# Side-chain substitutions in a minibinder directed at a WXG100 family protein

## The starting design

The starting design was a helical minibinder of 66 residues, modelled against a WXG100 family type VII secretion target from Micrococcales. The structures described here, and every effect on binding, came from computational prediction rather than from measurement.

Target sequence: MAVSQGMNRPAVLMIAGQLDSDQQTVADLVQRTSSVVGTLVQNWFGHDSSQFAADWATHSKQLQVAADTVATMSRHARVQATDQQATSTS

Starting binder sequence: MSKEGKYIVALAVAAAMGDEIKEKVKRYMREEDPSPEEVFEYLIETTEDEPSRRAARLFKRALFGQ

This is the structural model for those sequences.
């Protein structure tokens, strides 16, 4: 993404902000999608609704892990930017 | 997950994104008779902000292994 010019801190922090937004968007979307799925399953009342719910739980867990990974990446970027700011005369 | 389940998730994601996106996806499904994967591709294209688009790509990858 960013071209390295002595660890461009503004670009790194901008990327960290984008990653925070991504994490929040994924987590929120998973939660809201799960709510809609829950409503549909309640109205489905069928023998197959339990299998569908289990399948979705598996996929939603994978998506939560992805969101957590994005949050970790953001935290890592912010730590690096903070460390460079402490040593930079910017 | 069954083909029918994937359509349901696609519509649920669209609804979670907003009523406008939901109606666009429903129209696309009605008019083009797409596969579940094609519905998700349309959802990604019709999403207007990048964080939502990137999130939708993750949903597609989780459901279809891509």
């Amino acid at each position: 993404m960013a071209v390295s010019q002595g660890m461009n801190r503004p670009a790194v922090l901008m990327i960290a902000g984008q990653l925070d937004s991504d994490q929040q968007t994924v987590a929120d979307l998973v939660q809201r999608t799960s709510s809609v799925v829950g409503t549909l399953v309640q109205n489905w009342f069928g023998h197959d609704s339990s299998q569908f719910a289990a399948d979705w739980a598996t996929h939603s867990k994978q998506l939560q892990v992805a969101a957590d990974t994005v949050a970790t990446m953001s935290r890592h970027a912010r730590v690096q930017a903070t460390d460079q700011q402490a040593t930079s005369t910017s | 997950m069954s083909k029918e389940g994937k359509y349901i998730v696609a519509l649920a994601v669209a609804a979670a994104m907003g009523d406008e996106i939901k109606e666009k996806v429903k129209r696309y499904m009605r008019e083009e008779d797409p596969s579940p994967e094609e519905v998700f591709e349309y959802l990604i294209e019709t999403t207007e902000d990048e964080p939502s688009r990137r999130a939708a790509r993750l949903f597609k990858r989780a459901l279809f292994g891509q």

The binder lay against a largely hydrophobic, helical surface, using mainly its first and fourth helices. Along helix 1, I8 met target L40, W44 and F52, and V9 met F52 and W56. Binder A12, V13, A16 and M17 covered the target stretch from L29 to V36, while binder M1 rested on F52, D55 and W56.

On helix 4, P51 and A55 touched target T25 and V26, and R54 formed a salt bridge with D22. Binder F59 sat among L29, V30, T33, W56 and L63, and binder A62 and L63 lay near target H59. Each mutant was made from, and compared with, the best design then available, termed the reference.

## A55G and F59T

Predicted binding was much weaker with A55G and F59T together. In the reference, these helix 4 residues contacted target V26 and the hydrophobic cluster around W56, respectively, but the mutant could not be placed reliably on the target. Both substitutions removed nonpolar surface, and glycine also tends to destabilize helices, so either could have been responsible.

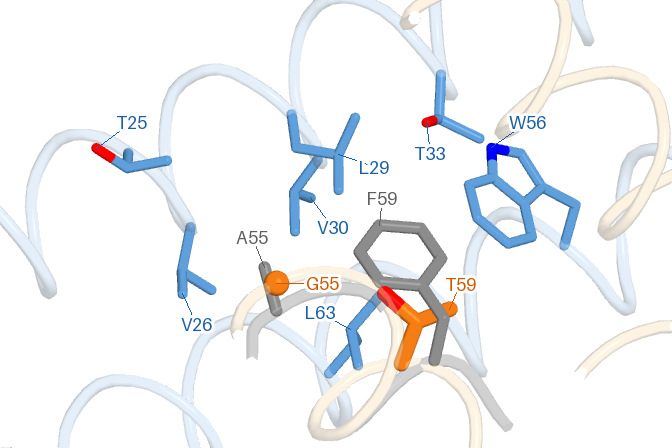
F59T and A55G beside target V26, L29, V30, T33, W56 and L63, with old side chains in gray, new ones in orange and target residues in blue. These views use one predicted model apiece and draw its polar contacts as dashes; the description keeps to bonds found in a majority of the models.

## L63S

The substitution L63S was strongly disfavored by the calculation. Binder L63, on helix 4, had rested against target H59, and serine left the binding mode uncertain. That contact alone hardly explained so large an effect, and the leucine may also have supported the binder's own fold.

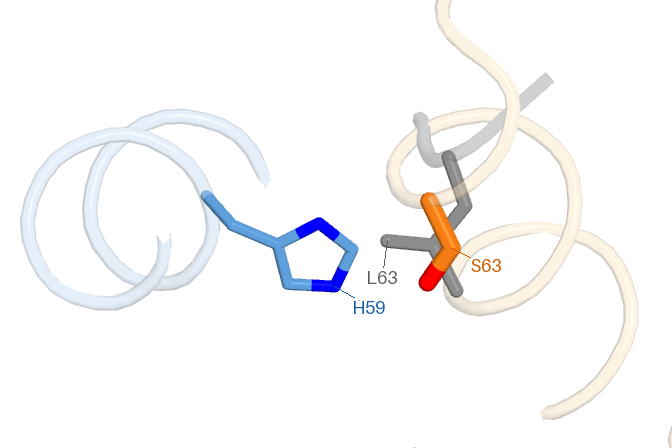
Binder L63S next to target H59.

## G5I and A16Q

Combining G5I with A16Q, both in helix 1, was predicted to impair binding severely. G5 had only grazed target F52, whereas A16 had lain against R32 with a backbone hydrogen bond. No dependable complex emerged. Larger side chains may have held the helix away from the target, although the two effects could not be separated.

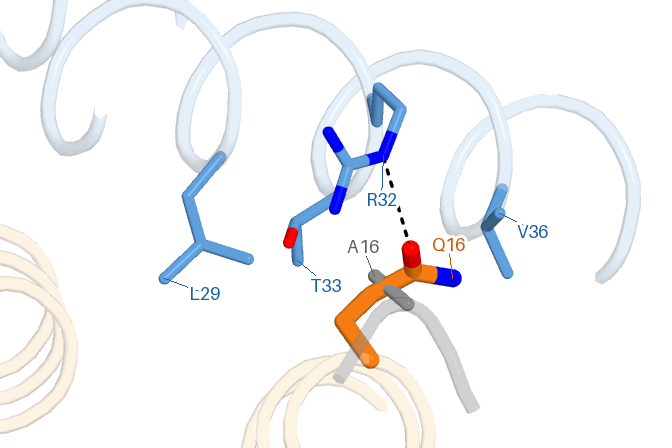
A16Q with target L29, R32, T33 and V36.

## I8M

I8M left predicted binding essentially unchanged, and isoleucine was retained. At this helix 1 position, methionine kept the contacts with target L40 and F52 but lost that with W44. The site apparently did not depend on the particular shape of isoleucine.

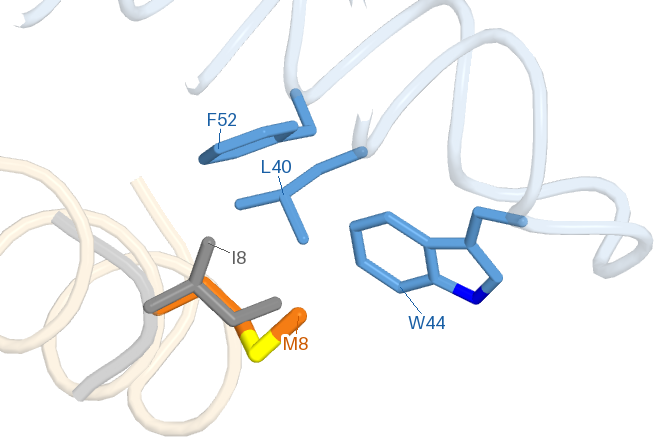
I8M with target L40, W44 and F52.

## V13W and S52P

The mutant carrying V13W and S52P was computed to be highly unfavorable. V13 in helix 1 had contacted target L29 and T33, and S52 in helix 4 had just brushed T25; the mutant had no well-defined position on the target. Tryptophan may have been too bulky, or proline may have disturbed its helix.

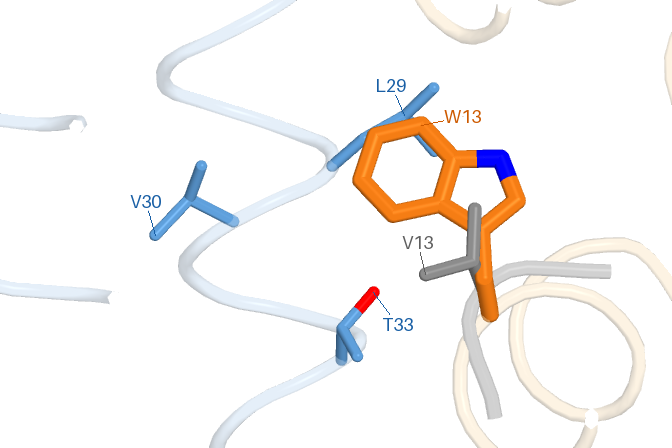
V13W with target L29, V30 and T33.

## E4K

E4K was expected to enhance affinity, and this mutant became the reference. The glutamate in helix 1 had made no persistent contact with the target, whereas lysine lay against target W44, a loop residue. Its long side chain could cover part of the indole ring, and removing a negative charge near target D48 may also have helped.

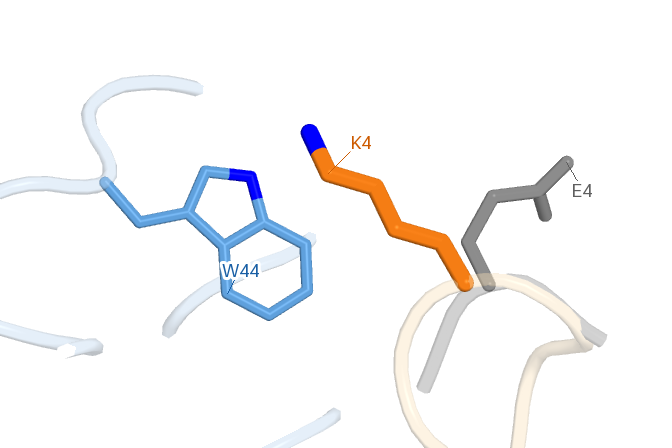
E4K beside target W44.

## F59Y with K4 present

Introducing F59Y made predicted binding far weaker. Phenylalanine had occupied the site formed by target L29, V30, T33, W56 and L63, and with tyrosine the complex was no longer modelled with confidence. The added hydroxyl group was probably difficult to accommodate in this closely fitting, mostly nonpolar pocket.

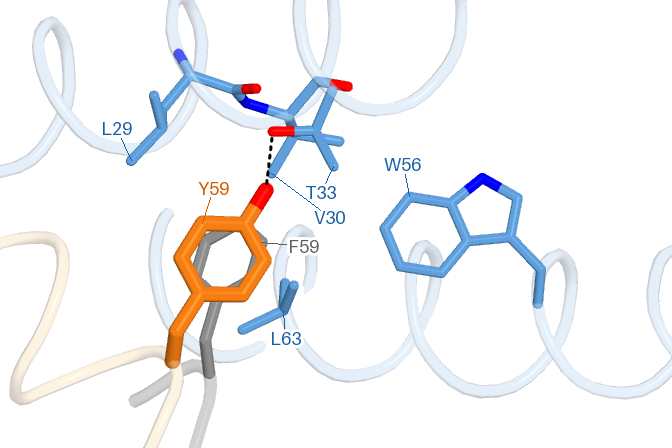
F59Y among target L29, V30, T33, W56 and L63.

## A62I

The calculation favored A62I, which joined E4K in the reference. Alanine at this helix 4 position had touched target L63 and made a backbone hydrogen bond to H59. Isoleucine lacked that bond but contacted H59, Q62 and L63. Nearby, binder L58 gained contacts with target V26, L63 and A66, while binder I8 lost L40. The larger side chain appeared to seat helix 4 more fully against the target.

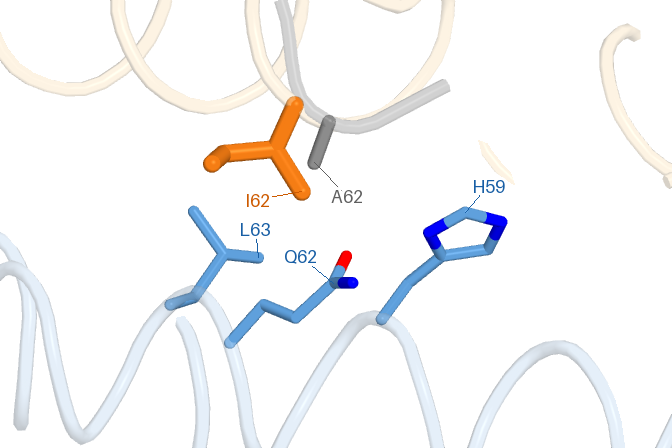
A62I with target H59, Q62 and L63.

## F59Y with K4 and I62 present

In the updated reference, F59Y was computed to be strongly unfavorable. Here the tyrosine could be placed: it kept the neighbors of phenylalanine and formed hydrogen bonds to target T33 and to the backbone of L29 and V30. Binder I8 regained target L40, and binder V13 lost L29.

The new hydrogen bonds did not translate into a predicted benefit. One interpretation is that they failed to repay the cost of burying a hydroxyl group, particularly against a helical backbone that already had hydrogen-bonding partners.

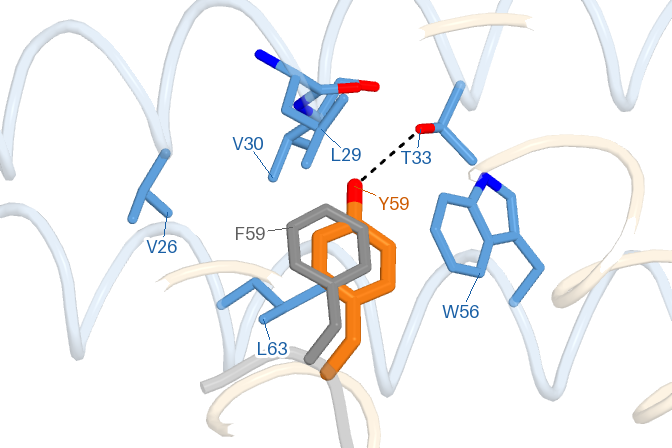
F59Y with target V26, L29, V30, T33, W56 and L63.

## A16F

A16F was expected to reduce affinity sharply. The contact and backbone hydrogen bond between alanine and target R32 gave way to an uncertain arrangement of the two chains. This substitution stood alone and agreed with the earlier mutant containing A16Q, suggesting that helix 1 passed too close to the target here to admit a large side chain.

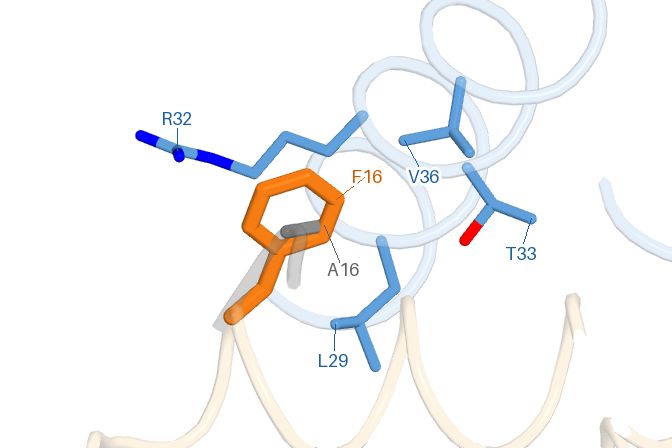
A16F with target L29, R32, T33 and V36.

## M1R and F59Y

Pairing M1R with F59Y was predicted to impair binding greatly. In the reference, the N-terminal methionine lay across target F52, D55, W56 and H59, and F59 filled its pocket; the mutant yielded no trustworthy placement. Because F59Y alone had been heavily disfavored, the effect of arginine could not be determined.

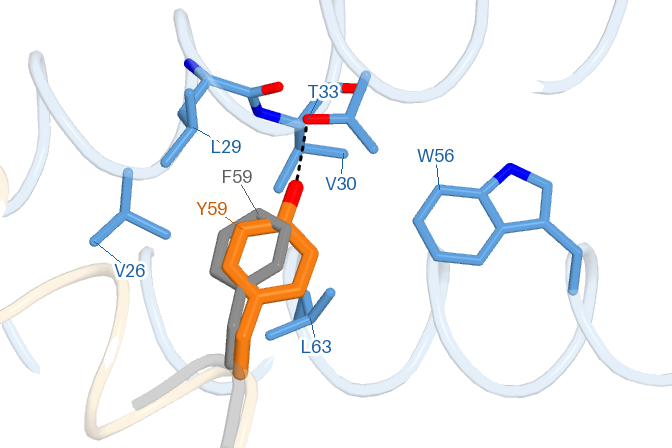
The F59Y substitution of the double mutant, with target V26, L29, V30, T33, W56 and L63.

## I8V

The calculation was largely indifferent to I8V, and the reference stood. Isoleucine at this stage contacted target W44 and F52, while the smaller valine reached L40 as well. As with methionine, the contacts around position 8 could shift without appreciable predicted consequence.

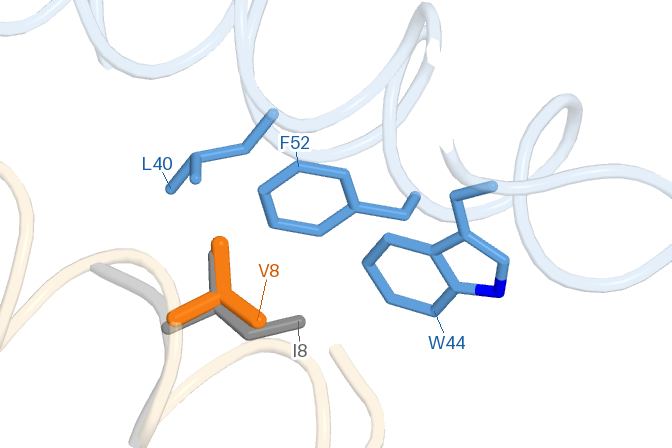
I8V with target L40, W44 and F52.

## I8Q and V13L

Predicted binding was stronger with I8Q and V13L, and both were carried forward. Glutamine contacted target L40 in addition to W44 and F52, while leucine kept the contact of valine with L29 but not that with T33.

The contacts offered no clear explanation, since valine at position 8 had also recovered L40 without benefit. Glutamine and leucine both suit a helix better than the β-branched residues they replaced, which may have contributed, but neither substitution was examined separately.

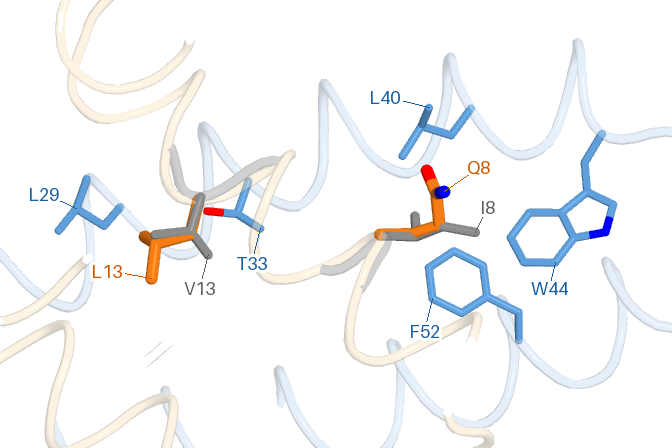
I8Q and V13L with target L29, T33, L40, W44 and F52.

## I62N

I62N was computed to be about neutral and was not adopted. Asparagine remained against target L63 and replaced the packing of isoleucine on H59 and Q62 with hydrogen bonds to both. This partly polar patch therefore seemed to accept either kind of interaction from a side chain of moderate size.

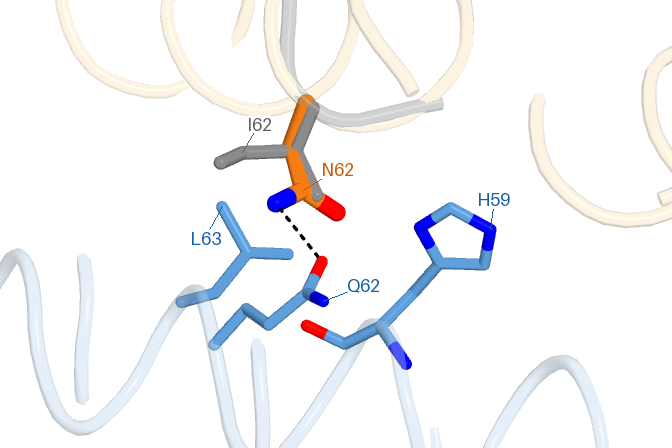
I62N with target H59, Q62 and L63.

## A12K

With A12K, predicted binding became far weaker. Alanine in helix 1 had faced target V36, and the lysine mutant had no reliably defined binding mode. A long, charged side chain probably found neither room nor a compensating partner on this mostly nonpolar surface.

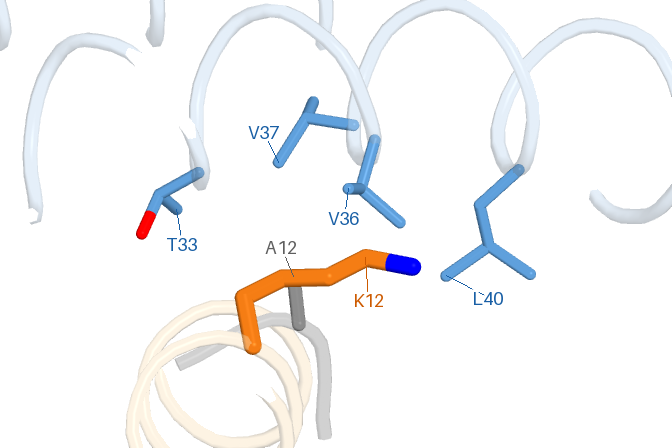
A12K with target T33, V36, V37 and L40.

## K4H

No appreciable change in affinity was expected from K4H, so lysine stayed. Histidine preserved the contact with target W44, although binder Q8 lost its own contact with that residue. As histidine is usually uncharged, covering W44 may have mattered more than carrying a positive charge.

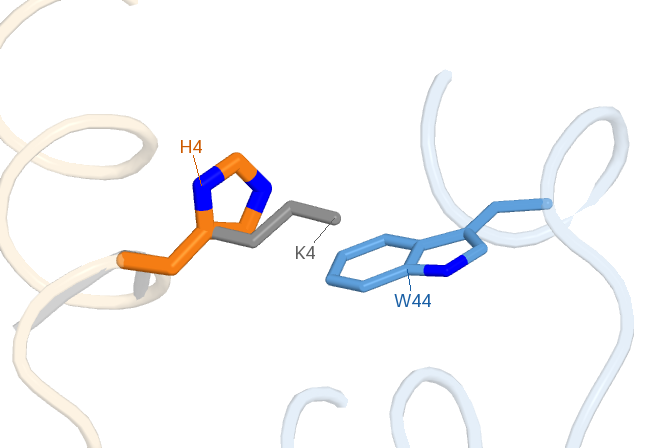
K4H beside target W44.

## K4R

K4R was neither favored nor disfavored to any clear degree, and the reference was kept. Arginine lay against target W44, as lysine had, and added a salt bridge with D48. The ion pair brought no evident advantage, perhaps because such interactions contribute little when exposed to solvent.

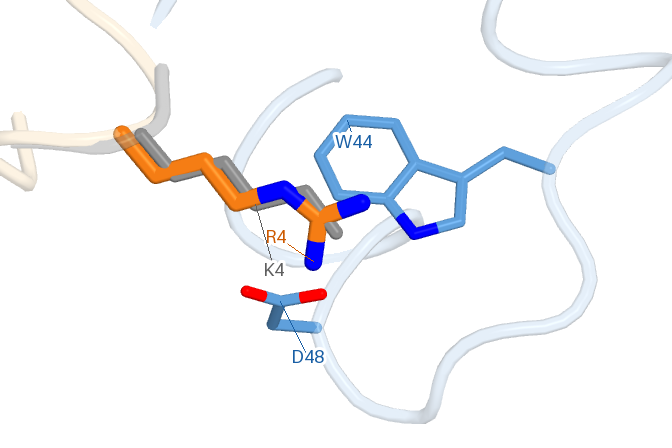
K4R with target W44 and D48.

## F59M

The calculation strongly disfavored F59M. Methionine retained contact with target W56 and L63 but lost L29, V30 and T33. Hydrophobicity alone thus appeared insufficient: the flexible side chain reached only one wall of a pocket that the phenyl ring had spanned.

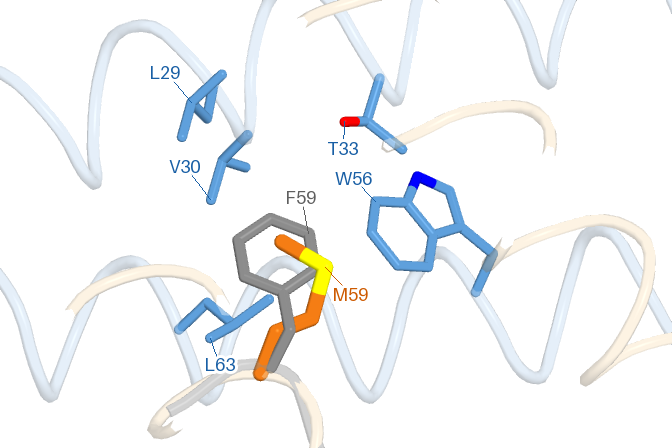
F59M among target L29, V30, T33, W56 and L63.

## The final design and the preferences of the target

The best design carried E4K, I8Q, V13L and A62I. Its interface was modelled with confidence, and its predicted binding was much stronger than that of the starting design.

Final binder sequence: MSKKGKYQVALALAAAMGDEIKEKVKRYMREEDPSPEEVFEYLIETTEDEPSRRAARLFKRILFGQ

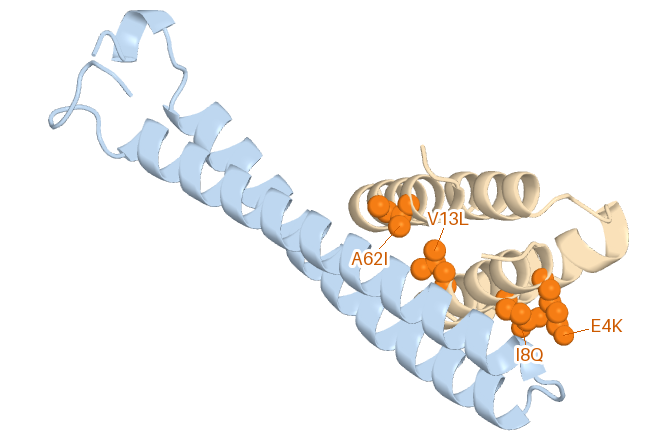
The whole final complex, with the target in pale blue, the binder in pale orange and side chains that differ from the start as orange spheres.

The predictions favored phenylalanine at binder position 59, bridging target L29, V30 and T33 on one side and W56 and L63 on the other. Both tyrosine and methionine were poor replacements. They also favored alanine at positions 12 and 16, opposite target V36 and R32, and leucine over serine at binder position 63, beside H59. Binder M1, V9, M17, P51, R54, A55 and L58 completed the modelled interface, but their individual contributions were not established.

Other positions allowed more choice. Lysine, histidine and arginine were comparable at position 4, where each covered target W44, and isoleucine and asparagine were comparable at position 62, against H59, Q62 and L63. Position 8 accepted isoleucine, methionine or valine near target L40 and F52, and glutamine there was favored in combination with leucine at position 13, against L29.

Overall, the calculations favored a close, nonpolar fit at the center of the interface, with moderate or long side chains covering its margins. They argued against bulk or charge where helix 1 approached the target most closely, and against a polar group or incomplete filling in the phenylalanine pocket.